# Substitutions in a minibinder against THEM4

The target is the acyl-coenzyme A thioesterase THEM4 from Ferrimicrobium.

Target sequence: MGEENCFACGGKNPIGLHLEFDGVDGIVHATYRAEQRFVGWDDVLHGGITATILDEAASYVPYSMGFVTVTARLEVRYSLPIRVDEVLSIEGRFIDRRRNIVQAESVIRDADGVVRASALAKLAVLGERGAEVRGARQFL

Starting binder sequence: GLEEIVEQLEKLIKRLEEMLEEMDTEDVENAKDFARVIYMLAASGVAKGEGGDEALVERLRNLKNKAAKVYEDLVAENQ

In silico complex, binder last:
Amino acid sequence: MGEENCFACGGKNPIGLHLEFDGVDGIVHATYRAEQRFVGWDDVLHGGITATILDEAASYVPYSMGFVTVTARLEVRYSLPIRVDEVLSIEGRFIDRRRNIVQAESVIRDADGVVRASALAKLAVLGERGAEVRGARQFL
Amino acid sequence: GLEEIVEQLEKLIKRLEEMLEEMDTEDVENAKDFARVIYMLAASGVAKGEGGDEALVERLRNLKNKAAKVYEDLVAENQ
């Protein structure tokens, strides 16, 4: 999923995060090393970057299930700081779908498995990928 | 193009209307979220289309207003 220039997962965005998600059927995973260039305070990753990672992971959930969505709501919990050079495990998982809304959870963990941040997302389904809608970009 | 955007948004409005017909109490927040997304997409279409095909822009404006009305009604009825 994703546009070449997407800040979160786009391969051609020179200032992007370059996240690479892997997964199928509602469970997706990526890794990320926290980078000095995205700090907010001292050596702590900016909370907005943390939220971007969580949103992207949540968005890949319905994508992995064959749907095109846009984020309607993202609730982020910042549990512990993420520091420069830490390697993070990022996971997204399907929770539920009621009609046109998919609910997904995304979580960032450190190397010891400790949760650093998490999000609950509601994603509005625009349609099935390829059959109904080619991508969210056609609307934006 | 813009015509394709209009057609897809018309489909989304129909799905919203179907959702409202069979909605349980627990679906209210999801319906509000879906209406808000449709509003946002229609508003983006209006902005993209300004200066172009006025008939298509007007259809987008009508879709935008319809989504807003649905959202407002859901808020009012479920306060």

All structures and outcomes here are computed predictions, plausible but not verified by measurement.

## Nonpolar contacts of the two helices

The predicted affinity of the Leu12→Tyr + Phe34→His candidate sinks far below that of the parent, the best design so far. In the parent, Leu12 on binder helix 1 rests against target Leu126, and Phe34 on helix 2 against target Asn100 and Ala124. The candidate has no reliable bound structure. Both substitutions add polarity to packed positions, and either could be responsible.

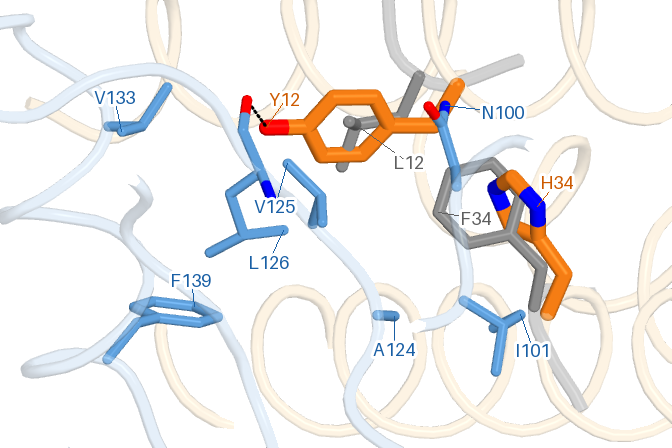
Leu12→Tyr + Phe34→His near target Asn100, Ala124 and Leu126, with old side chains gray, new ones orange and target residues blue. In every panel, a dashed line is a polar contact in that particular model; the text counts only contacts that most of the models share.

The model indicates that Val37→Ala + Lys48→Leu greatly weakens the interface. On helix 2, Val37 covers target Val70, Ala72 and Ala124, while Lys48 lies against target Leu140 and hydrogen-bonds to its backbone. No convincing complex emerges. Alanine may leave a gap, and leucine cannot make the side-chain hydrogen bond, but the two effects are not separated.

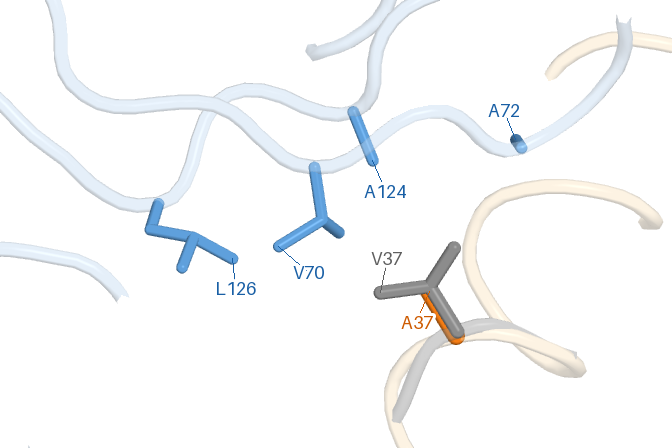
Val37→Ala overlaid on the parent's pose, with target Val70, Ala72 and Ala124.

With Ile5→Glu, we expect much looser binding. Ile5, near the start of helix 1, touches target Gln138, and without it the model cannot place the binder with confidence. A carboxylate probably suits this packing role poorly.

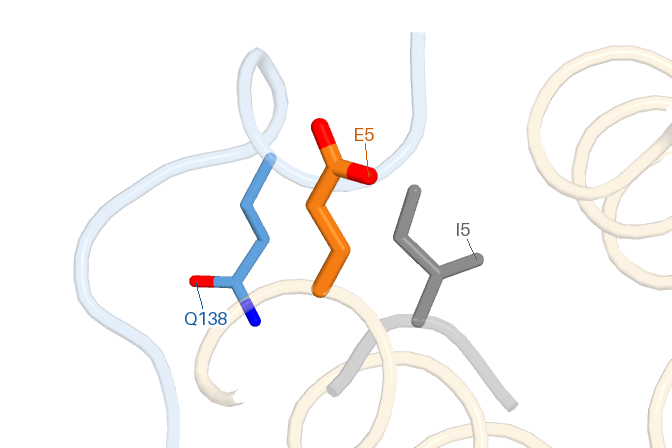
Ile5→Glu overlaid on the parent's pose, with target Gln138.

## The polar rim and neighbouring positions

For Asp33→Leu, predicted affinity is compromised. Asp33 on helix 2 forms a salt bridge with target Arg73, whereas leucine packs against target Ala72, Arg73 and Lys122. Binder Glu4 also loses its salt bridge to target Arg134. The added packing apparently does not repay the removal of negative charge from a basic surface.

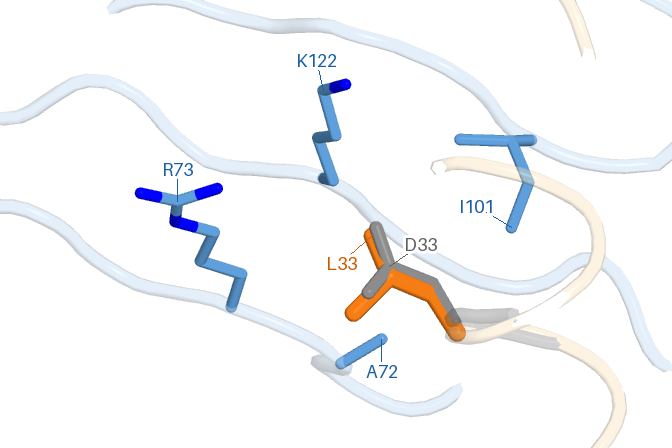
Asp33→Leu beside target Ala72, Arg73 and Lys122.

The affinity of the Glu4→Ala + Asp27→Glu candidate probably stays level with the parent's. Alanine gives up the salt bridge from helix 1 to target Arg134, while Glu27 on helix 2 preserves the one to target Arg98. The Arg134 pairing thus seems dispensable, and position 27 seems to accept either acid. The parent is retained.

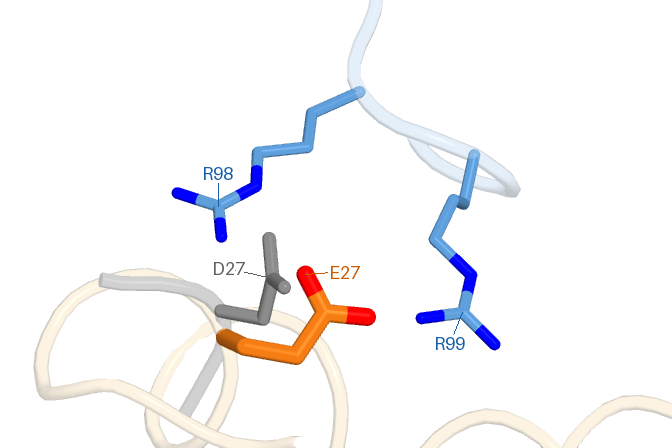
Asp27→Glu beside target Arg98 and Arg99.

In the model, Ser44→Ala leaves the interface about as strong as before. Ser44 on helix 2 only grazes target Phe139 and Leu140, and alanine just brushes Leu140. Both side chains are probably too short to contribute much, and the parent again stands.

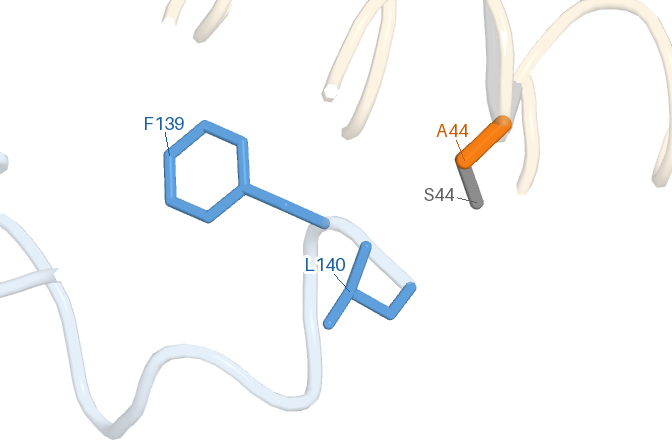
Ser44→Ala near target Phe139 and Leu140.

Introducing Leu12→Gln + Asp27→Glu is predicted to loosen binding sharply. No dependable pose remains. Because Glu27 is tolerated in an earlier candidate, the likelier cause is the polar amide replacing the leucine that meets target Leu126.

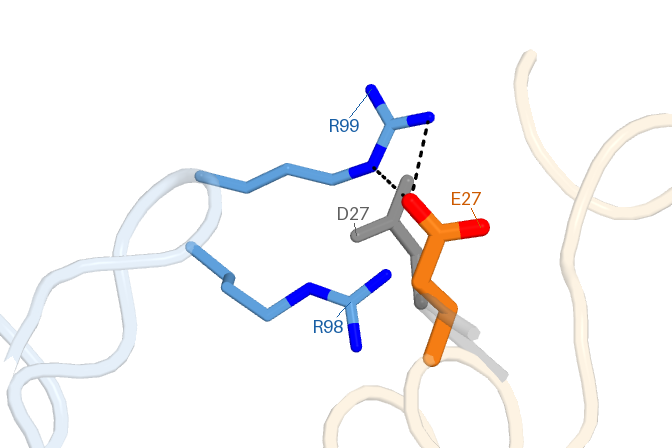
Asp27→Glu with target Arg98 and Arg99.

## Around the target's C-terminal tail and strands

Computed affinity for Leu41→Pro is severely compromised. Leu41 on helix 2 contacts three hydrophobic target residues, Leu126, Phe139 and Leu140, and the candidate yields no credible complex. Proline probably both removes this packing and distorts the helix, since it lacks a backbone hydrogen-bond donor.

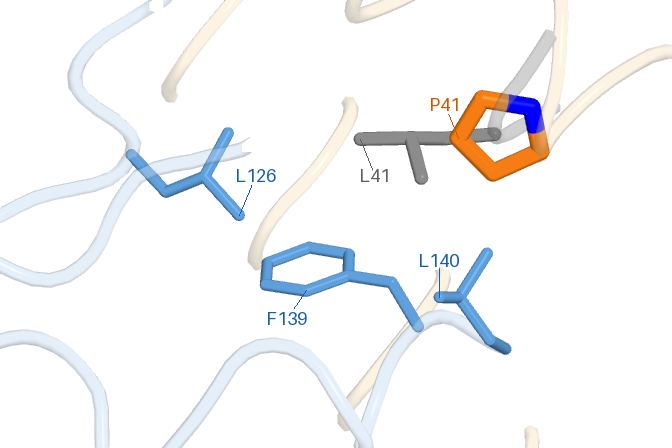
Leu41→Pro overlaid on the parent's pose, with target Leu126, Phe139 and Leu140.

The affinity of the Gln8→Arg + Met19→Glu candidate probably rises above the parent's. Both positions lie on helix 1. Gln8 hydrogen-bonds to the backbone of target Glu132, while the longer arginine bonds to the backbone of target Gln138 and Phe139, still lying against Phe139. Glu19 keeps methionine's contact with target Arg99 and adds a hydrogen bond to target Asn100. Either change could supply the gain, and the pair is carried forward.

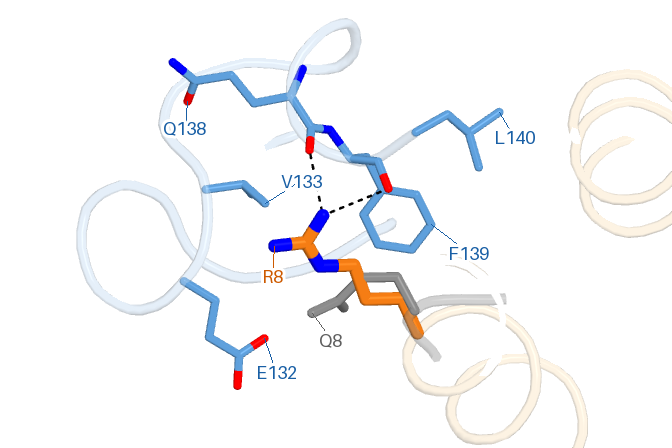
Gln8→Arg among target Glu132, Gln138 and Phe139.

According to the model, Asp33→Leu weakens the interface of this new parent. Leucine again trades the salt bridge with target Arg73 for packing on target Ala72, Arg73 and Lys122, and binder Arg8 loses its bond to target Gln138. The repeat suggests that this region needs its negative charge.

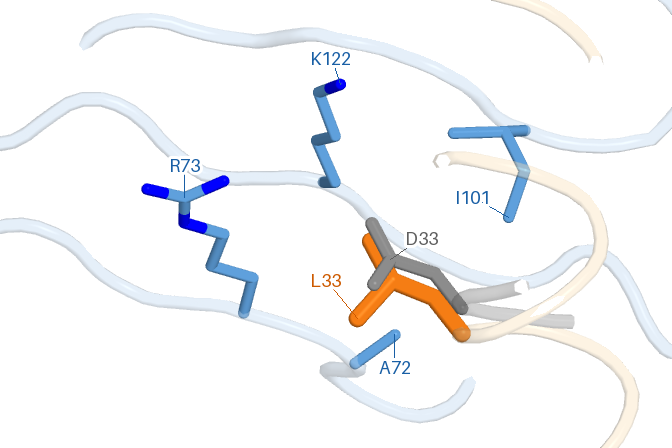
Asp33→Leu with target Ala72, Arg73 and Lys122.

With Ser44→Leu, we expect tighter binding. Serine hardly reaches target Leu140, but leucine packs against it. Since alanine makes no appreciable difference here, the gain probably requires a nonpolar side chain long enough to span the gap. This candidate becomes the parent.

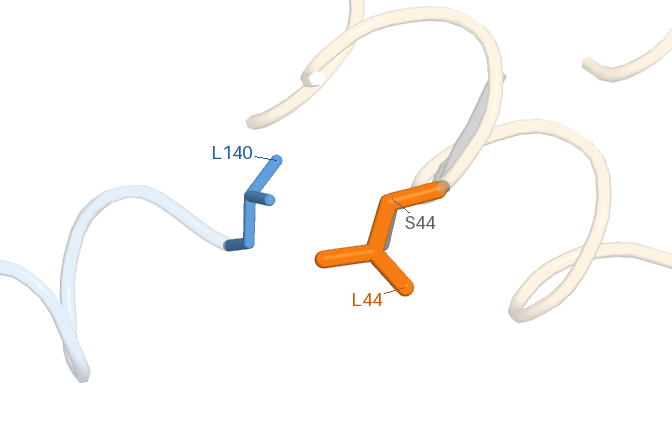
Ser44→Leu beside target Leu140.

For Arg8→Met + Leu12→Phe, predicted affinity is heavily compromised. Methionine gives up both the hydrogen bond to target Gln138 and the packing on target Phe139. Phe12 still meets target Leu126 but loses the Phe139 contact that Leu12 makes in this parent, and the binder shifts position. The lost hydrogen bond, the bulkier ring or both may be responsible.

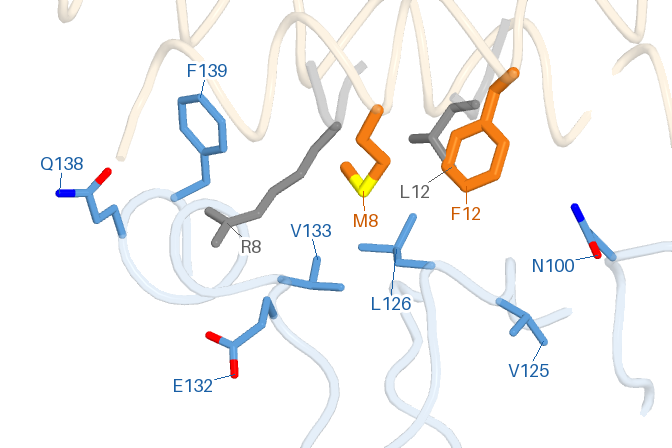
Arg8→Met + Leu12→Phe near target Leu126, Gln138 and Phe139.

The affinity of the Leu12→Tyr + Asn30→Val candidate probably falls far below the parent's. Asn30 on helix 2 touches target Ile101 and hydrogen-bonds to target Lys122, a bond that valine's side chain cannot make. Tyrosine may also crowd the space by target Leu126 and Phe139. The model finds no trustworthy pose, as with the earlier Tyr12 candidate, although neither isolates that substitution.

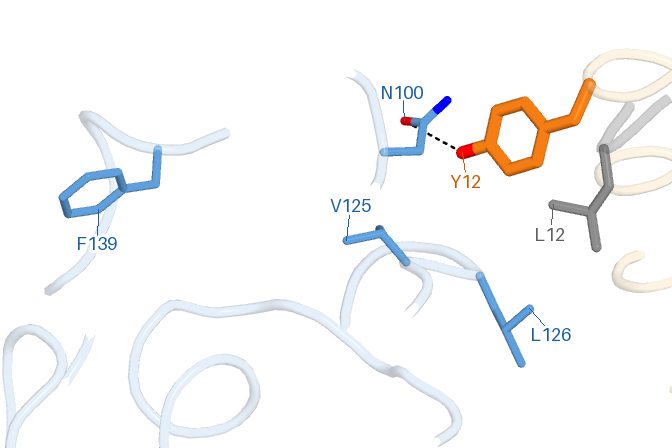
Leu12→Tyr near target Leu126 and Phe139.

The model indicates that Arg8→Gln + Glu19→Met weakens the interface substantially. This restores both starting residues while keeping Leu44. Gln8 still touches target Phe139 but lacks the bond to target Gln138, and Met19 makes only glancing contact with target Arg99 and Asn100. The reversal supports the value of the Arg8 and Glu19 pair without showing which matters more.

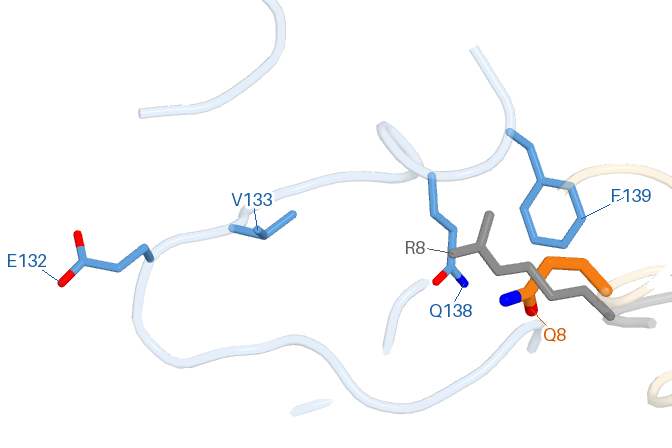
Arg8→Gln near target Glu132, Gln138 and Phe139.

## The target's basic surface

Introducing Asn30→Asp + Asp33→Leu is predicted to tighten binding. Asp30 keeps the contact with target Ile101 and turns the hydrogen bond to target Lys122 into a salt bridge. Leu33 again exchanges the salt bridge with target Arg73 for packing on target Ala72, Arg73 and Lys122.

Leu33 alone is unfavorable in two earlier parents, so Asp30 plausibly replaces the missing charge one helical turn away, allowing the extra packing to count. Asp30 is not tested alone, however, and could account for the gain itself. Both substitutions are carried forward.

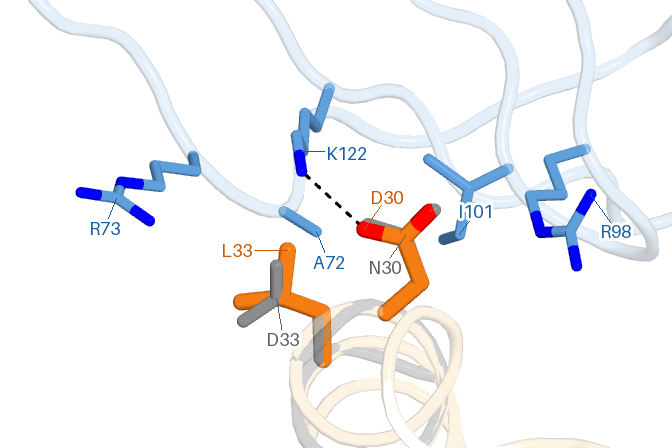
Asn30→Asp + Asp33→Leu with target Ala72, Arg73, Ile101 and Lys122.

Computed affinity for Asp24→Trp is strongly compromised. Asp24, in the loop between the binder helices, forms a salt bridge with target Arg98, whereas tryptophan finds no lasting target contact. Distant contacts of binder Ile5, Arg8 and Leu12 with the target's tail also disappear. Beyond removing a charge, the bulky ring may disturb the loop that aligns the helices.

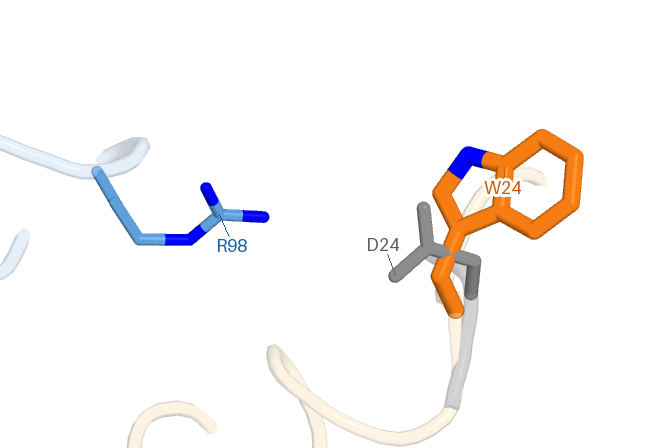
Asp24→Trp beside target Arg98.

The affinity of the Arg15→Glu + Leu33→Asp candidate probably sinks far below the parent's. Arg15 on helix 1 hydrogen-bonds to target Asn100 and to the backbone of target Val125 and Leu126, despite sitting near the like-charged target Arg97. Glutamate keeps only the Asn100 bond. Asp33 regains its salt bridge with target Arg73 but loses packing on target Ala72 and Lys122. Since earlier parents accommodate Asp33, the lost backbone bonds are the likelier cause, though this is not isolated.

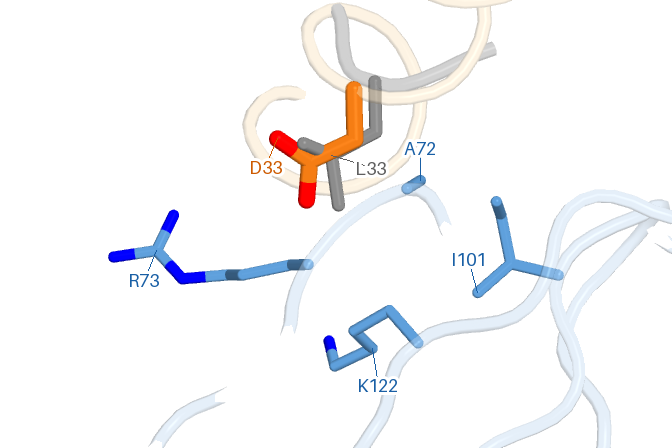
Leu33→Asp with target Ala72, Arg73 and Lys122.

## The interface as a whole

The best design carries Gln8→Arg + Met19→Glu + Asn30→Asp + Asp33→Leu + Ser44→Leu. Its interface is modelled with confidence, and its predicted binding is far stronger than that of the starting design.

Final binder sequence: GLEEIVERLEKLIKRLEEELEEMDTEDVEDAKLFARVIYMLAALGVAKGEGGDEALVERLRNLKNKAAKVYEDLVAENQ

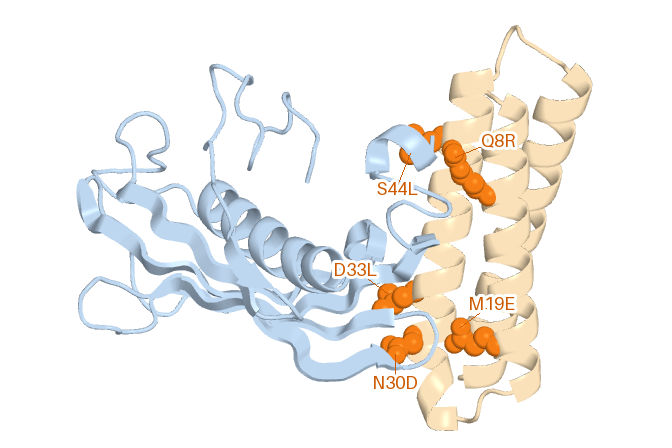
The final complex, with the target pale blue, the binder pale orange and side chains that differ from the start shown as orange spheres.

The predictions favor a hydrophobic centre. Binder Ile5, Leu12, Leu41 and Leu44 together cover target Leu126, Phe139 and Leu140, while binder Val37 sits on target Val70, Ala72 and Ala124, with binder Phe34 against target Asn100. Around this centre, they favor long hydrogen-bond donors that reach the target backbone, namely binder Arg8, Arg15 and Lys48.

The basic target residues Arg98, Arg99 and Lys122 are best met by acids, supplied at binder positions 19, 22, 24, 26, 27 and 30. Leucine at binder position 33 is favored only when accompanied by Asp30.

On the binder, the predictions argue against a charge at position 5, proline at 41 and tryptophan at 24. With less certainty, because the substitutions come in pairs, they also discourage aromatic or polar residues at 12, a smaller residue at 37, and replacing the arginines at 8 and 15, even though the neighbouring target surface is positively charged.